# A minibinder against SarZ

The target was SarZ, an HTH-type transcriptional regulator from Clostridium.

Target sequence: MDKRSFLLKYVAIIYRESQGYIDEALKKYNLSFGTYPFLLALYNNEGISQNILSEYVKVDKSFSARAIKKLIEIGYVEKIVNNEDSRAYKLYLTENAKDIVPGVLNELDGWLNMITDGLEETEKKNAESLLENMYKNVEQFNTKD

Starting binder, 70 residues: SSELQNGLERAYGTVKADIIIEWFDGASEETIRFLESALERVKDLLRKFDAGDPSVEEEFQQLLADLAAH

A model of the two together, with the target as the first chain:
């Protein structure tokens, strides 16, 4: 019975625990596991469309729409309409959102430090590289017929 | 509501993860089918939430009760 991949189990556990921890840690910022990636993606790439933001975060359109709507409602994101096409708009962080980013990153770093506790810096870099290679294989499946 | 939306989205992620974890741990086919059915129920509730359906909160509470009982 233990012929199954340990990688899949460990990924699922880390994901589930990350969801719970991050929801609690970011509650003070009115953010959740589902919304913080959009805030940080915009912090690094302001002025992009909702479609590009959704592709960057790697989630479906419905989830993206809900997260972006929530971020607009709480005053972290604003839409600016394209002058040529009112359906084409770009998303920007508000000053309130920019002000909290350092605190958000600090909470995320805290979680990262917890789950990598006991690893040397080279081991952390190796783990990241291995996961990145696995991620690229997943993307290759999605782009090949 | 914001709490309902967060709860639904959290349940979506949690049930997806639990399917993998339980499958790895050798759970019965019945348990796996129950979790897969629960995932479909969450998907349906998210669609209803997007449509403004007022029944979503009650149905979500029933789903949580079913998950706790299993």
């Amino acid at each position: 019975m233990d012929k199954r991949s340990f990688l899949l189990k460990y990924v699922a556990i880390i994901y589930r625990e990350s969801q719970g921890y991050i929801d609690e840690a970011l509650k003070k910022y009115n953010l959740s596991f589902g919304t913080y990636p959009f805030l940080l993606a915009l912090y690094n790439n302001e002025g992009i469309s909702q479609n590009i933001l959704s592709e960057y975060v790697k989630v479906d359109k419905s989830f993206s729409a809900r997260a972006i709507k929530k971020l607009i409602e709480i005053g972290y994101v604003e839409k600016i309409v394209n002058n040529e096409d009112s359906r084409a708009y770009k998303l920007y962080l508000t000053e309130n959102a920019k002000d909290i980013v350092p605190g958000v990153l600090n909470e995320l770093d805290g979680w990262l430090n917890m789950i990598t506790d006991g690893l040397e810096e080279t081991e952390k870099k190796n783990a990241e590289s291995l996961l990145e290679n696995m991620y690229k294989n997943v993307e290759q499946f999605n782009t090949k017929d | 509501s914001s709490e309902l939306q967060n709860g639904l989205e959290r349940a979506y992620g949690t049930v997806k993860a639990d399917i993998i974890i339980e499958w790895f741990d050798g759970a019965s086919e019945e348990t796996i089918r129950f979790l897969e059915s629960a995932l479909e129920r969450v998907k349906d509730l998210l669609r209803k939430f997007d449509a403004g359906d007022p029944s979503v909160e009650e149905e979500f509470q029933q789903l949580l009760a079913d998950l706790a009982a299993h």

All structures and outcomes here came from computational prediction, and none was confirmed by experiment.

## Along the binder's first helix

In round 1, the binder carrying N6->D/F24->M was predicted to bind more tightly than the starting design. F24, at the far end of helix 1, had lain against target R4, S5 and K9, and methionine kept only K9. Near the other end, N6 had grazed target S32 and K70, while aspartate grazed S32 alone. Binder D50 also settled against target R66. The contacts did not clearly explain the gain or assign it to either replacement. This variant became the reference, the design to beat until a better one appeared.

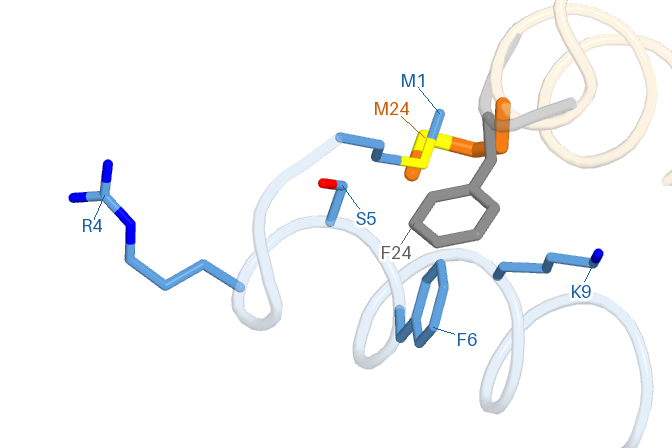
F24->M beside target R4, S5 and K9, with the old side chain in gray, the new one in orange and target residues in blue. Here and below, any dashes link polar atoms that lie close in one sampled model; the text counts only contacts that most of the models share.

In round 2, Q5->N/Y12->H disfavored predicted binding. Q5 had rested on target R66 and hydrogen-bonded to its backbone, and Y12 had leaned on target F63. The variant could not be placed reliably, so its contacts were unknown. Asparagine may have been too short to reach the backbone, or histidine a poorer partner for the phenyl ring. The reference stood.

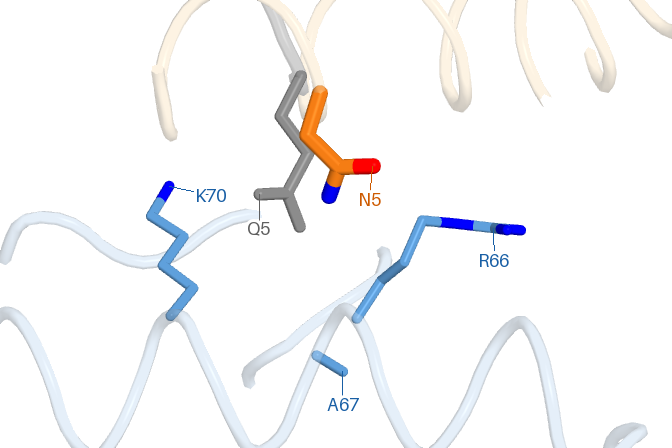
Q5->N near target R66, A67 and K70.

E9->N/A17->V, in round 3, appeared strongly detrimental in the prediction and was dropped. E9 had both lain against target F63 and formed a salt bridge with target R66, while A17 sat against target A12. No dependable binding geometry emerged. Asparagine lacks glutamate's charge and reach, and branched valine may have crowded a close approach between helices, so either could have been responsible.

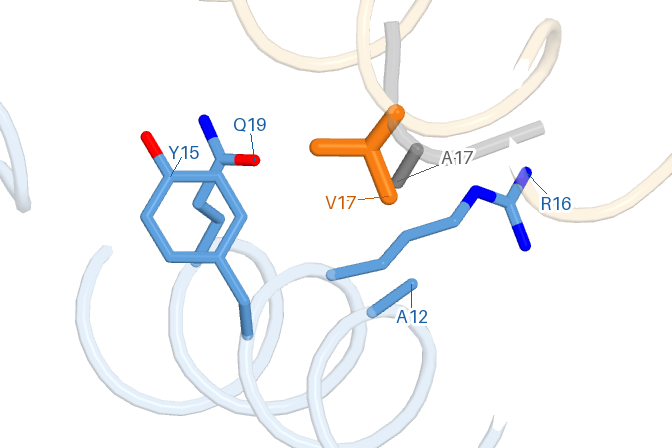
A17->V facing target A12, Y15, R16 and Q19.

## The second helix and the salt bridges

For L46->Y/F49->L, round 4 computed much weaker binding. Both residues belong to helix 2, where L46 had touched target F63 and R66, and F49 had covered part of R66. The model was unsure where the variant sat. A larger, more polar side chain at 46 and the loss of a flat ring at 49 could each have spoiled the fit around the arginine. Neither was kept.

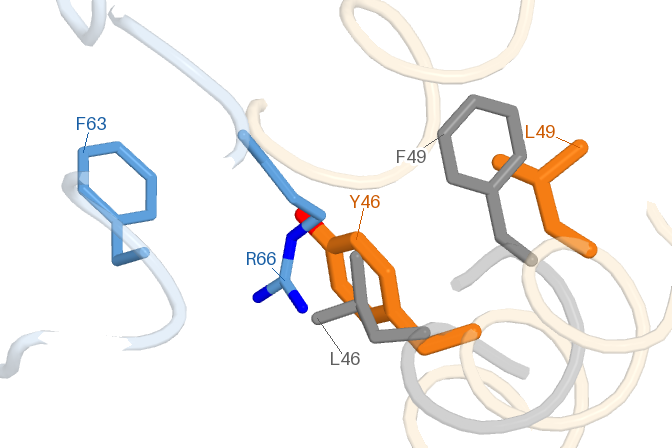
L46->Y/F49->L beside target F63 and R66.

The binder bearing D25->S/L46->M, in round 5, was expected to engage the target far less tightly than the reference, and was discarded. Serine could not reproduce the salt bridge from D25 to target K9, and methionine put a more flexible chain where leucine had met target F63 and R66. With the complex poorly defined, the lost charge pair was a plausible but unproven cause.

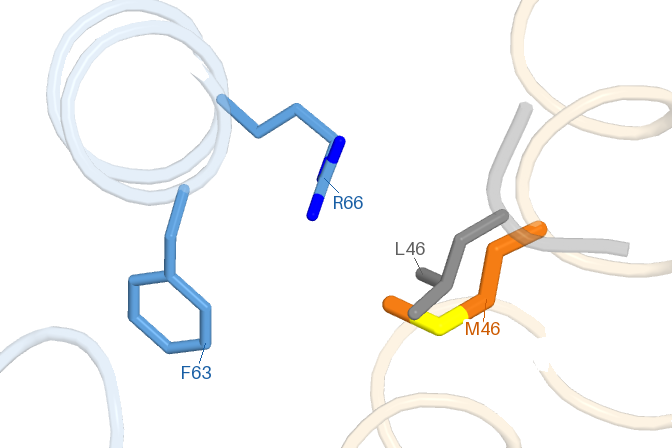
L46->M beside target F63 and R66.

Round 6 set R10->M/D50->H against the reference, and the variant was predicted to bind far more weakly. R10 had paired with target D23 and met target Q19 through both side-chain contact and a backbone hydrogen bond. D50, on helix 2, had paired with target R66. Removing complementary charges from both helices at once probably explained why no convincing complex formed in the model. Both original residues stayed.

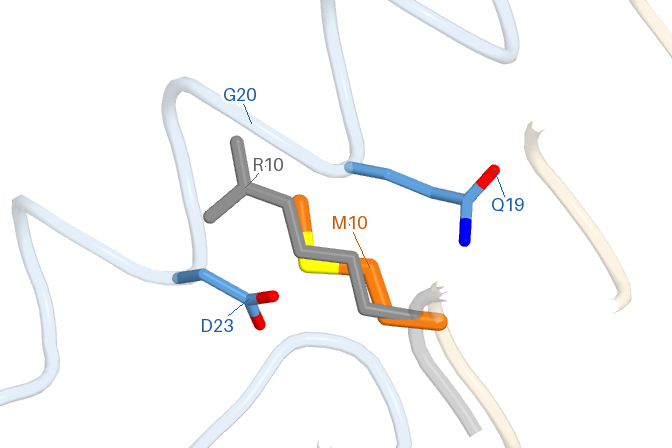
R10->M near target Q19, G20 and D23.

## The stretch facing target A12 to Q19

In round 7, the binder with A17->P/D25->Q fell far below the reference in predicted binding and was set aside. Its placement was uncertain, but both replacements carried chemical risks. Proline lacks the amide hydrogen a helix needs and could have kinked helix 1 where A17 met target A12. Glutamine, being neutral, gave up the salt bridge to target K9.

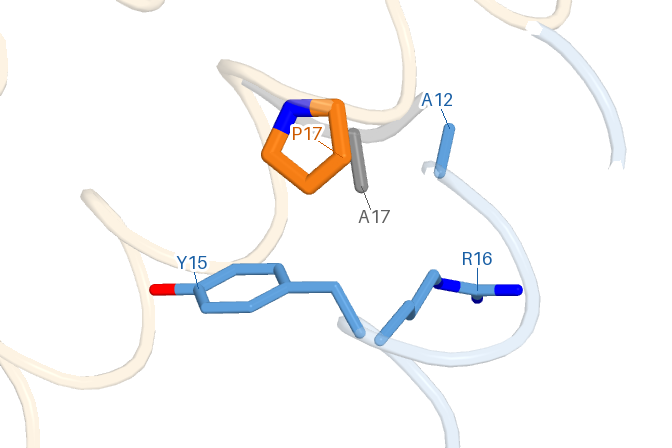
A17->P facing target A12, Y15 and R16.

T14->Q/D18->N, in round 8, favored binding in the model. Q14 kept threonine's contact with target R16 and added a backbone-mediated hydrogen bond to target Q19, while binder R10 lost its own such bond. At 18, a salt bridge to R16 became a hydrogen bond. Neutral amides seemed to suit this polar patch, and a charge at 18 was apparently dispensable, though the two effects could not be separated. The pair went into the reference.

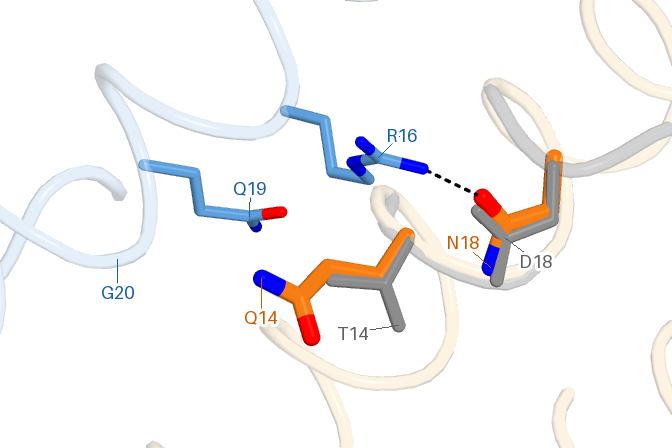
T14->Q/D18->N beside target R16, Q19 and G20.

## The ends and middle of helix 1

In round 9, Q5->K alone appeared severely detrimental to predicted binding and was rejected. Glutamine had hydrogen-bonded to the backbone of target R66, whereas the lysine variant found no trustworthy position. A positive charge so close to target R66 and K70 was probably repelled.

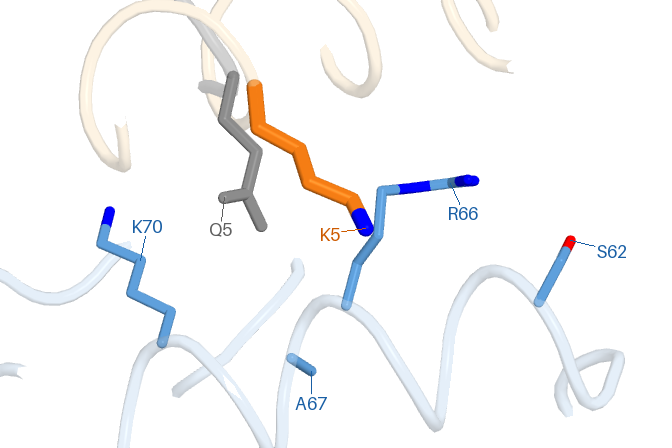
Q5->K, with the variant laid onto the earlier design's pose, near target S62, R66, A67 and K70.

The calculation for E9->Q/Q14->L, in round 10, gave much weaker binding and left the reference in place. E9 had linked target Q19, F63 and R66, and Q14 had engaged target R16 and Q19. The new contacts could not be read with confidence. Glutamine preserves glutamate's shape but cannot form its salt bridge, and leucine brings a purely nonpolar side chain to a polar patch. Either might have been costly.

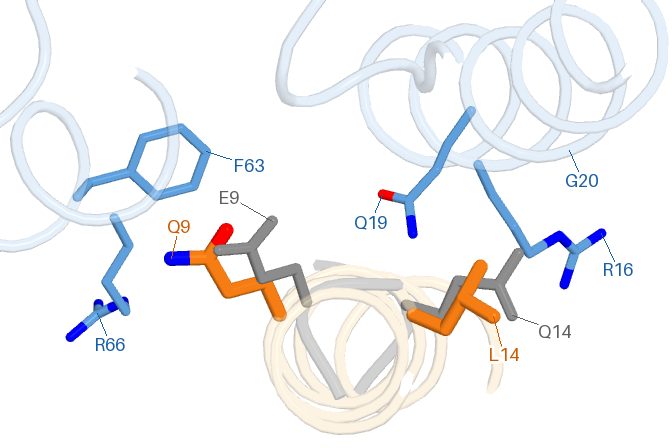
E9->Q/Q14->L among target R16, Q19, G20, F63 and R66.

With S2->Y, in round 11, the binder was predicted to engage the target about as tightly as the reference. At the start of helix 1, serine had hydrogen-bonded to target K70. Tyrosine instead lay along target K70 and E73 and hydrogen-bonded to E73. This looked like an even trade at the rim of the interface, and serine was retained.

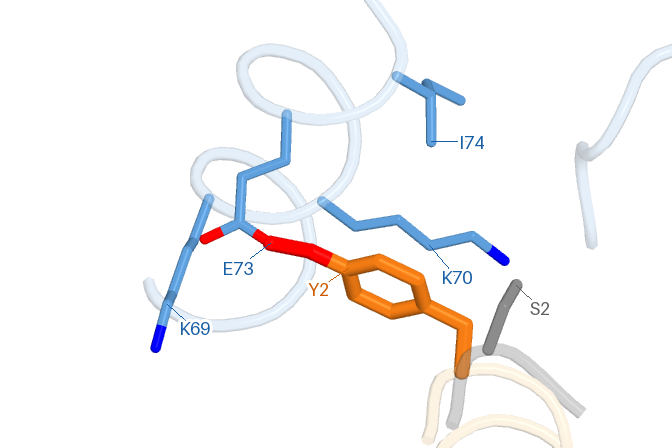
S2->Y near target K69, K70, E73 and I74.

Round 12 compared Y12->N/M24->F with the reference, and their predicted binding was about the same. N12 made no lasting contact in place of tyrosine's with target F63, and binder L46 also came away from F63. The restored F24 met target F6, L8 and K9, where methionine had met S5 and K9. A gain at one site may have offset a loss at the other, or both may have mattered little. The pair was not adopted.

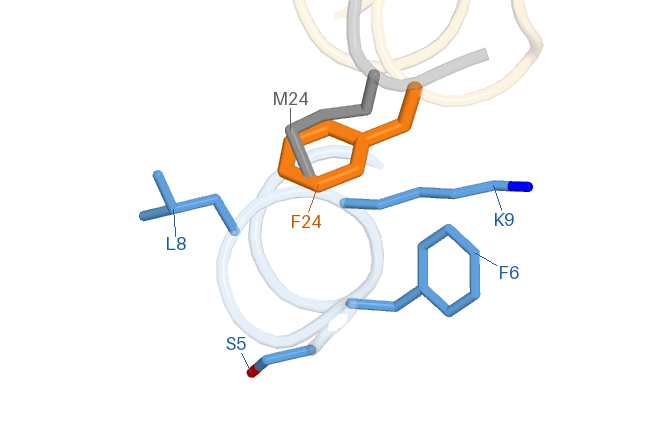
M24->F beside target S5, F6, L8 and K9.

The round 13 binder, carrying G13->M/Q14->R, was predicted to underperform the reference by a wide margin and went no further. G13 had just brushed target Y15 and Q19, and Q14 had worked against target R16 and Q19. The model could not settle on an arrangement for the variant. Methionine may have found no room where glycine had been, and arginine would have faced a like charge in R16.

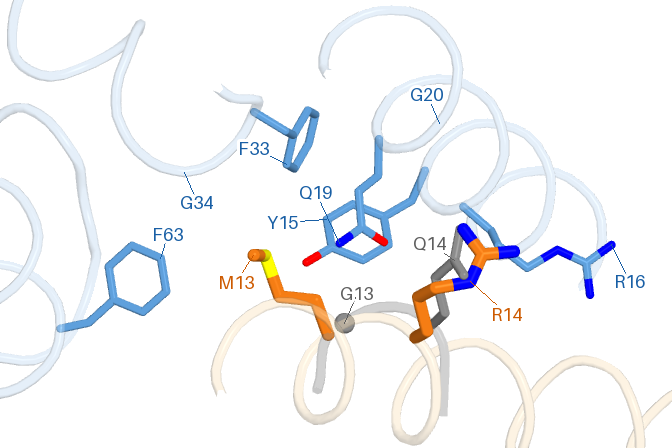
G13->M/Q14->R near target Y15, R16, Q19, G20 and F63.

In round 14, M24->S favored predicted binding. Methionine had touched target S5 and K9, and serine kept only the K9 contact, while binder A17 regained its contact with target A12. A small residue perhaps let the helix seat more closely, although the contacts gave only a hint of this and size alone had not explained the earlier results at 24. S24 joined the reference.

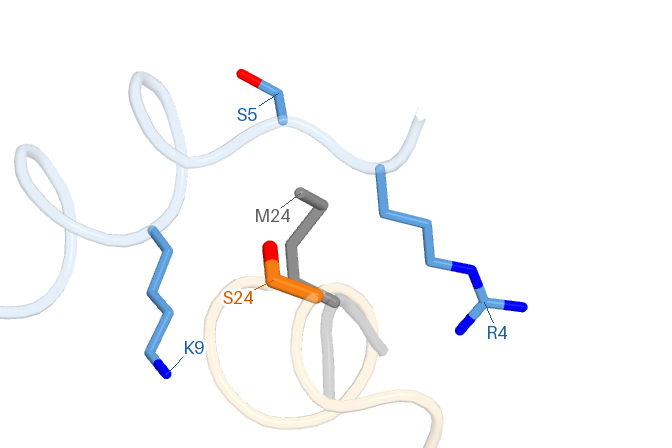
M24->S beside target R4, S5 and K9.

## Around target F63 and R66

Y12->A/Q14->N, in round 15, appeared detrimental to computed binding and was not kept. Alanine lost tyrosine's contact with target F63. Q14 had by now been hydrogen-bonding to the backbone of target R16 and to target Q19, and the shorter asparagine held on to Q19 only. Binder I21 also left R16, and a backbone hydrogen bond to Q19 passed from binder E9 to R10. Since losing Y12 had been tolerated in round 12, the shortened reach at 14 was a reasonable suspect, though it was not tested alone.

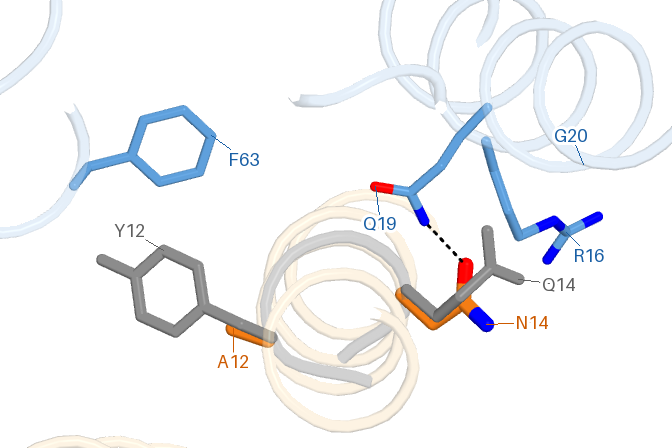
Y12->A/Q14->N near target R16, Q19, G20 and F63.

Round 16 computed weaker binding for Y12->V/L46->F, so the reference was unchanged. Valine made no consistent contact where tyrosine had met target F63. F46 touched target R66 as leucine had, but the salt bridge from binder E9 to R66 disappeared. The larger ring may have nudged the arginine aside, or the loss of tyrosine may have loosened that corner.

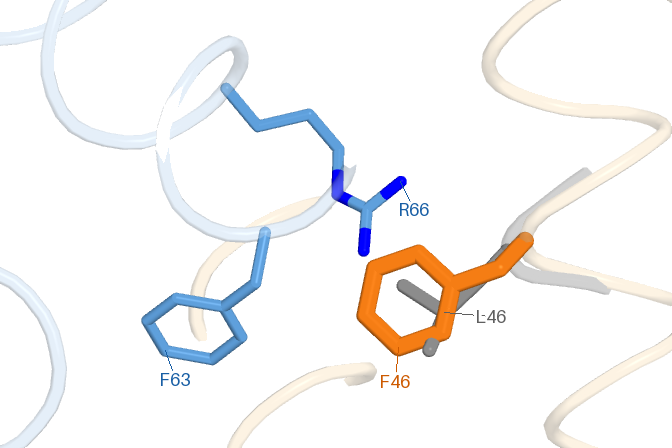
L46->F beside target F63 and R66.

In round 17, the binder bearing only F49->L was expected to hold the target less tightly than the reference. Phenylalanine had rested against target R66, and leucine no longer reached the target consistently. An aromatic face can offer an arginine both broad contact and cation–π attraction, which probably made the difference. This suggested that the same replacement had contributed to the decline in round 4, and F49 stayed.

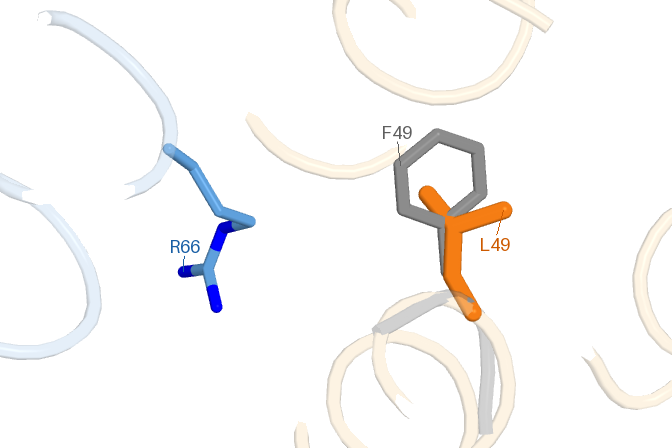
F49->L beside target R66.

Round 18 put Q5->M against the reference, and the two were predicted to bind about equally. Methionine gave up glutamine's hydrogen bond to the backbone of target R66 but lay along both R66 and K70, whose long aliphatic stems suit a nonpolar chain. Binder W23 lost a backbone hydrogen bond to target R4, and L46 left R66. Gains and losses seemed to cancel, and the reference was retained.

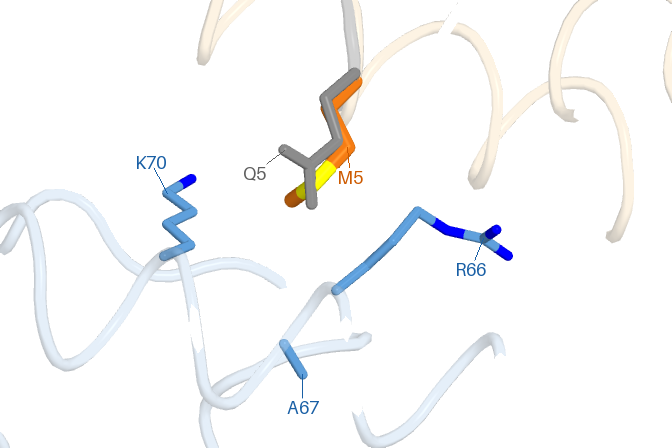
Q5->M near target R66, A67 and K70.

In round 19, the binder carrying Q5->M/E22->A outperformed the reference in predicted binding. M5 again exchanged the hydrogen bond for contact with target R66 and K70, and binder L46 again left R66, while Q14 gained contact with target R16. Because Q5->M alone had been neutral, E22->A appeared to make the difference, at least alongside M5. Neither residue at 22 had a persistent target contact, so the effect was presumably indirect, perhaps through alanine's strong helix preference. Both replacements were kept.

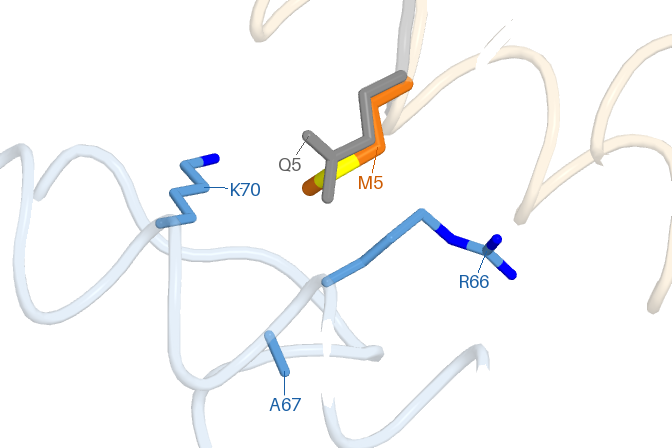
Q5->M, as modelled in round 19, beside target R66, A67 and K70.

## The interface as a whole

The round 19 variant was the best design of the run. It differed from the start by Q5->M/N6->D/T14->Q/D18->N/E22->A/F24->S, had a confidently modelled interface and was predicted to bind far better.

Final binder: SSELMDGLERAYGQVKANIIIAWSDGASEETIRFLESALERVKDLLRKFDAGDPSVEEEFQQLLADLAAH

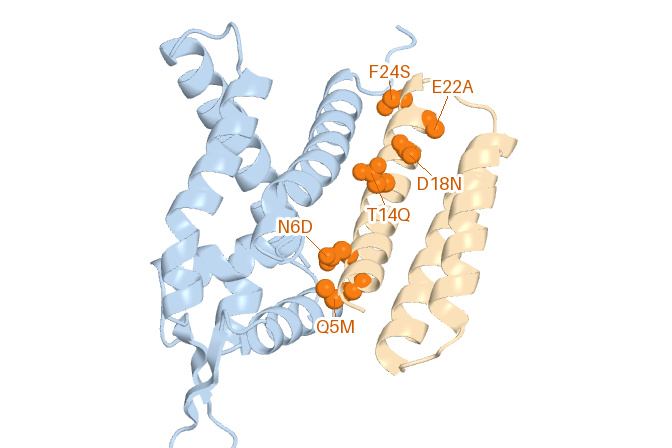
The whole final complex, with the target in pale blue, the binder in pale orange and the side chains that differ from the start as orange spheres.

The predictions favored a binder whose first helix answered the target's charges along its length: D6 with target K70, E9 with target R66, R10 with target D23, and D25 with target K9. Target R66 was the hub, also receiving D50 and the aromatic F49 from helix 2, and an uncharged M5 from helix 1. Y12 covered target F63, though its necessity remained uncertain.

In the middle, the preferred residues were neutral amides, with Q14 reaching target R16 and Q19, and N18 bonding to R16. A small A17 sat against target A12 and R16. Beyond it, I20 and I21 covered target L8, A12 and I13, and W23 met target R4, although these three were never varied. Serine was favored at 24, where it touched target K9 and hydrogen-bonded to the backbone of target S5, and alanine at 22.

The clearest things to avoid, each shown by a single replacement, were lysine at 5 and exchanging the ring at 49 for leucine. Paired replacements argued, less directly, against removing the charges at 9, 10, 25 and 50, enlarging G13, putting valine or proline at 17, and replacing Q14 or L46.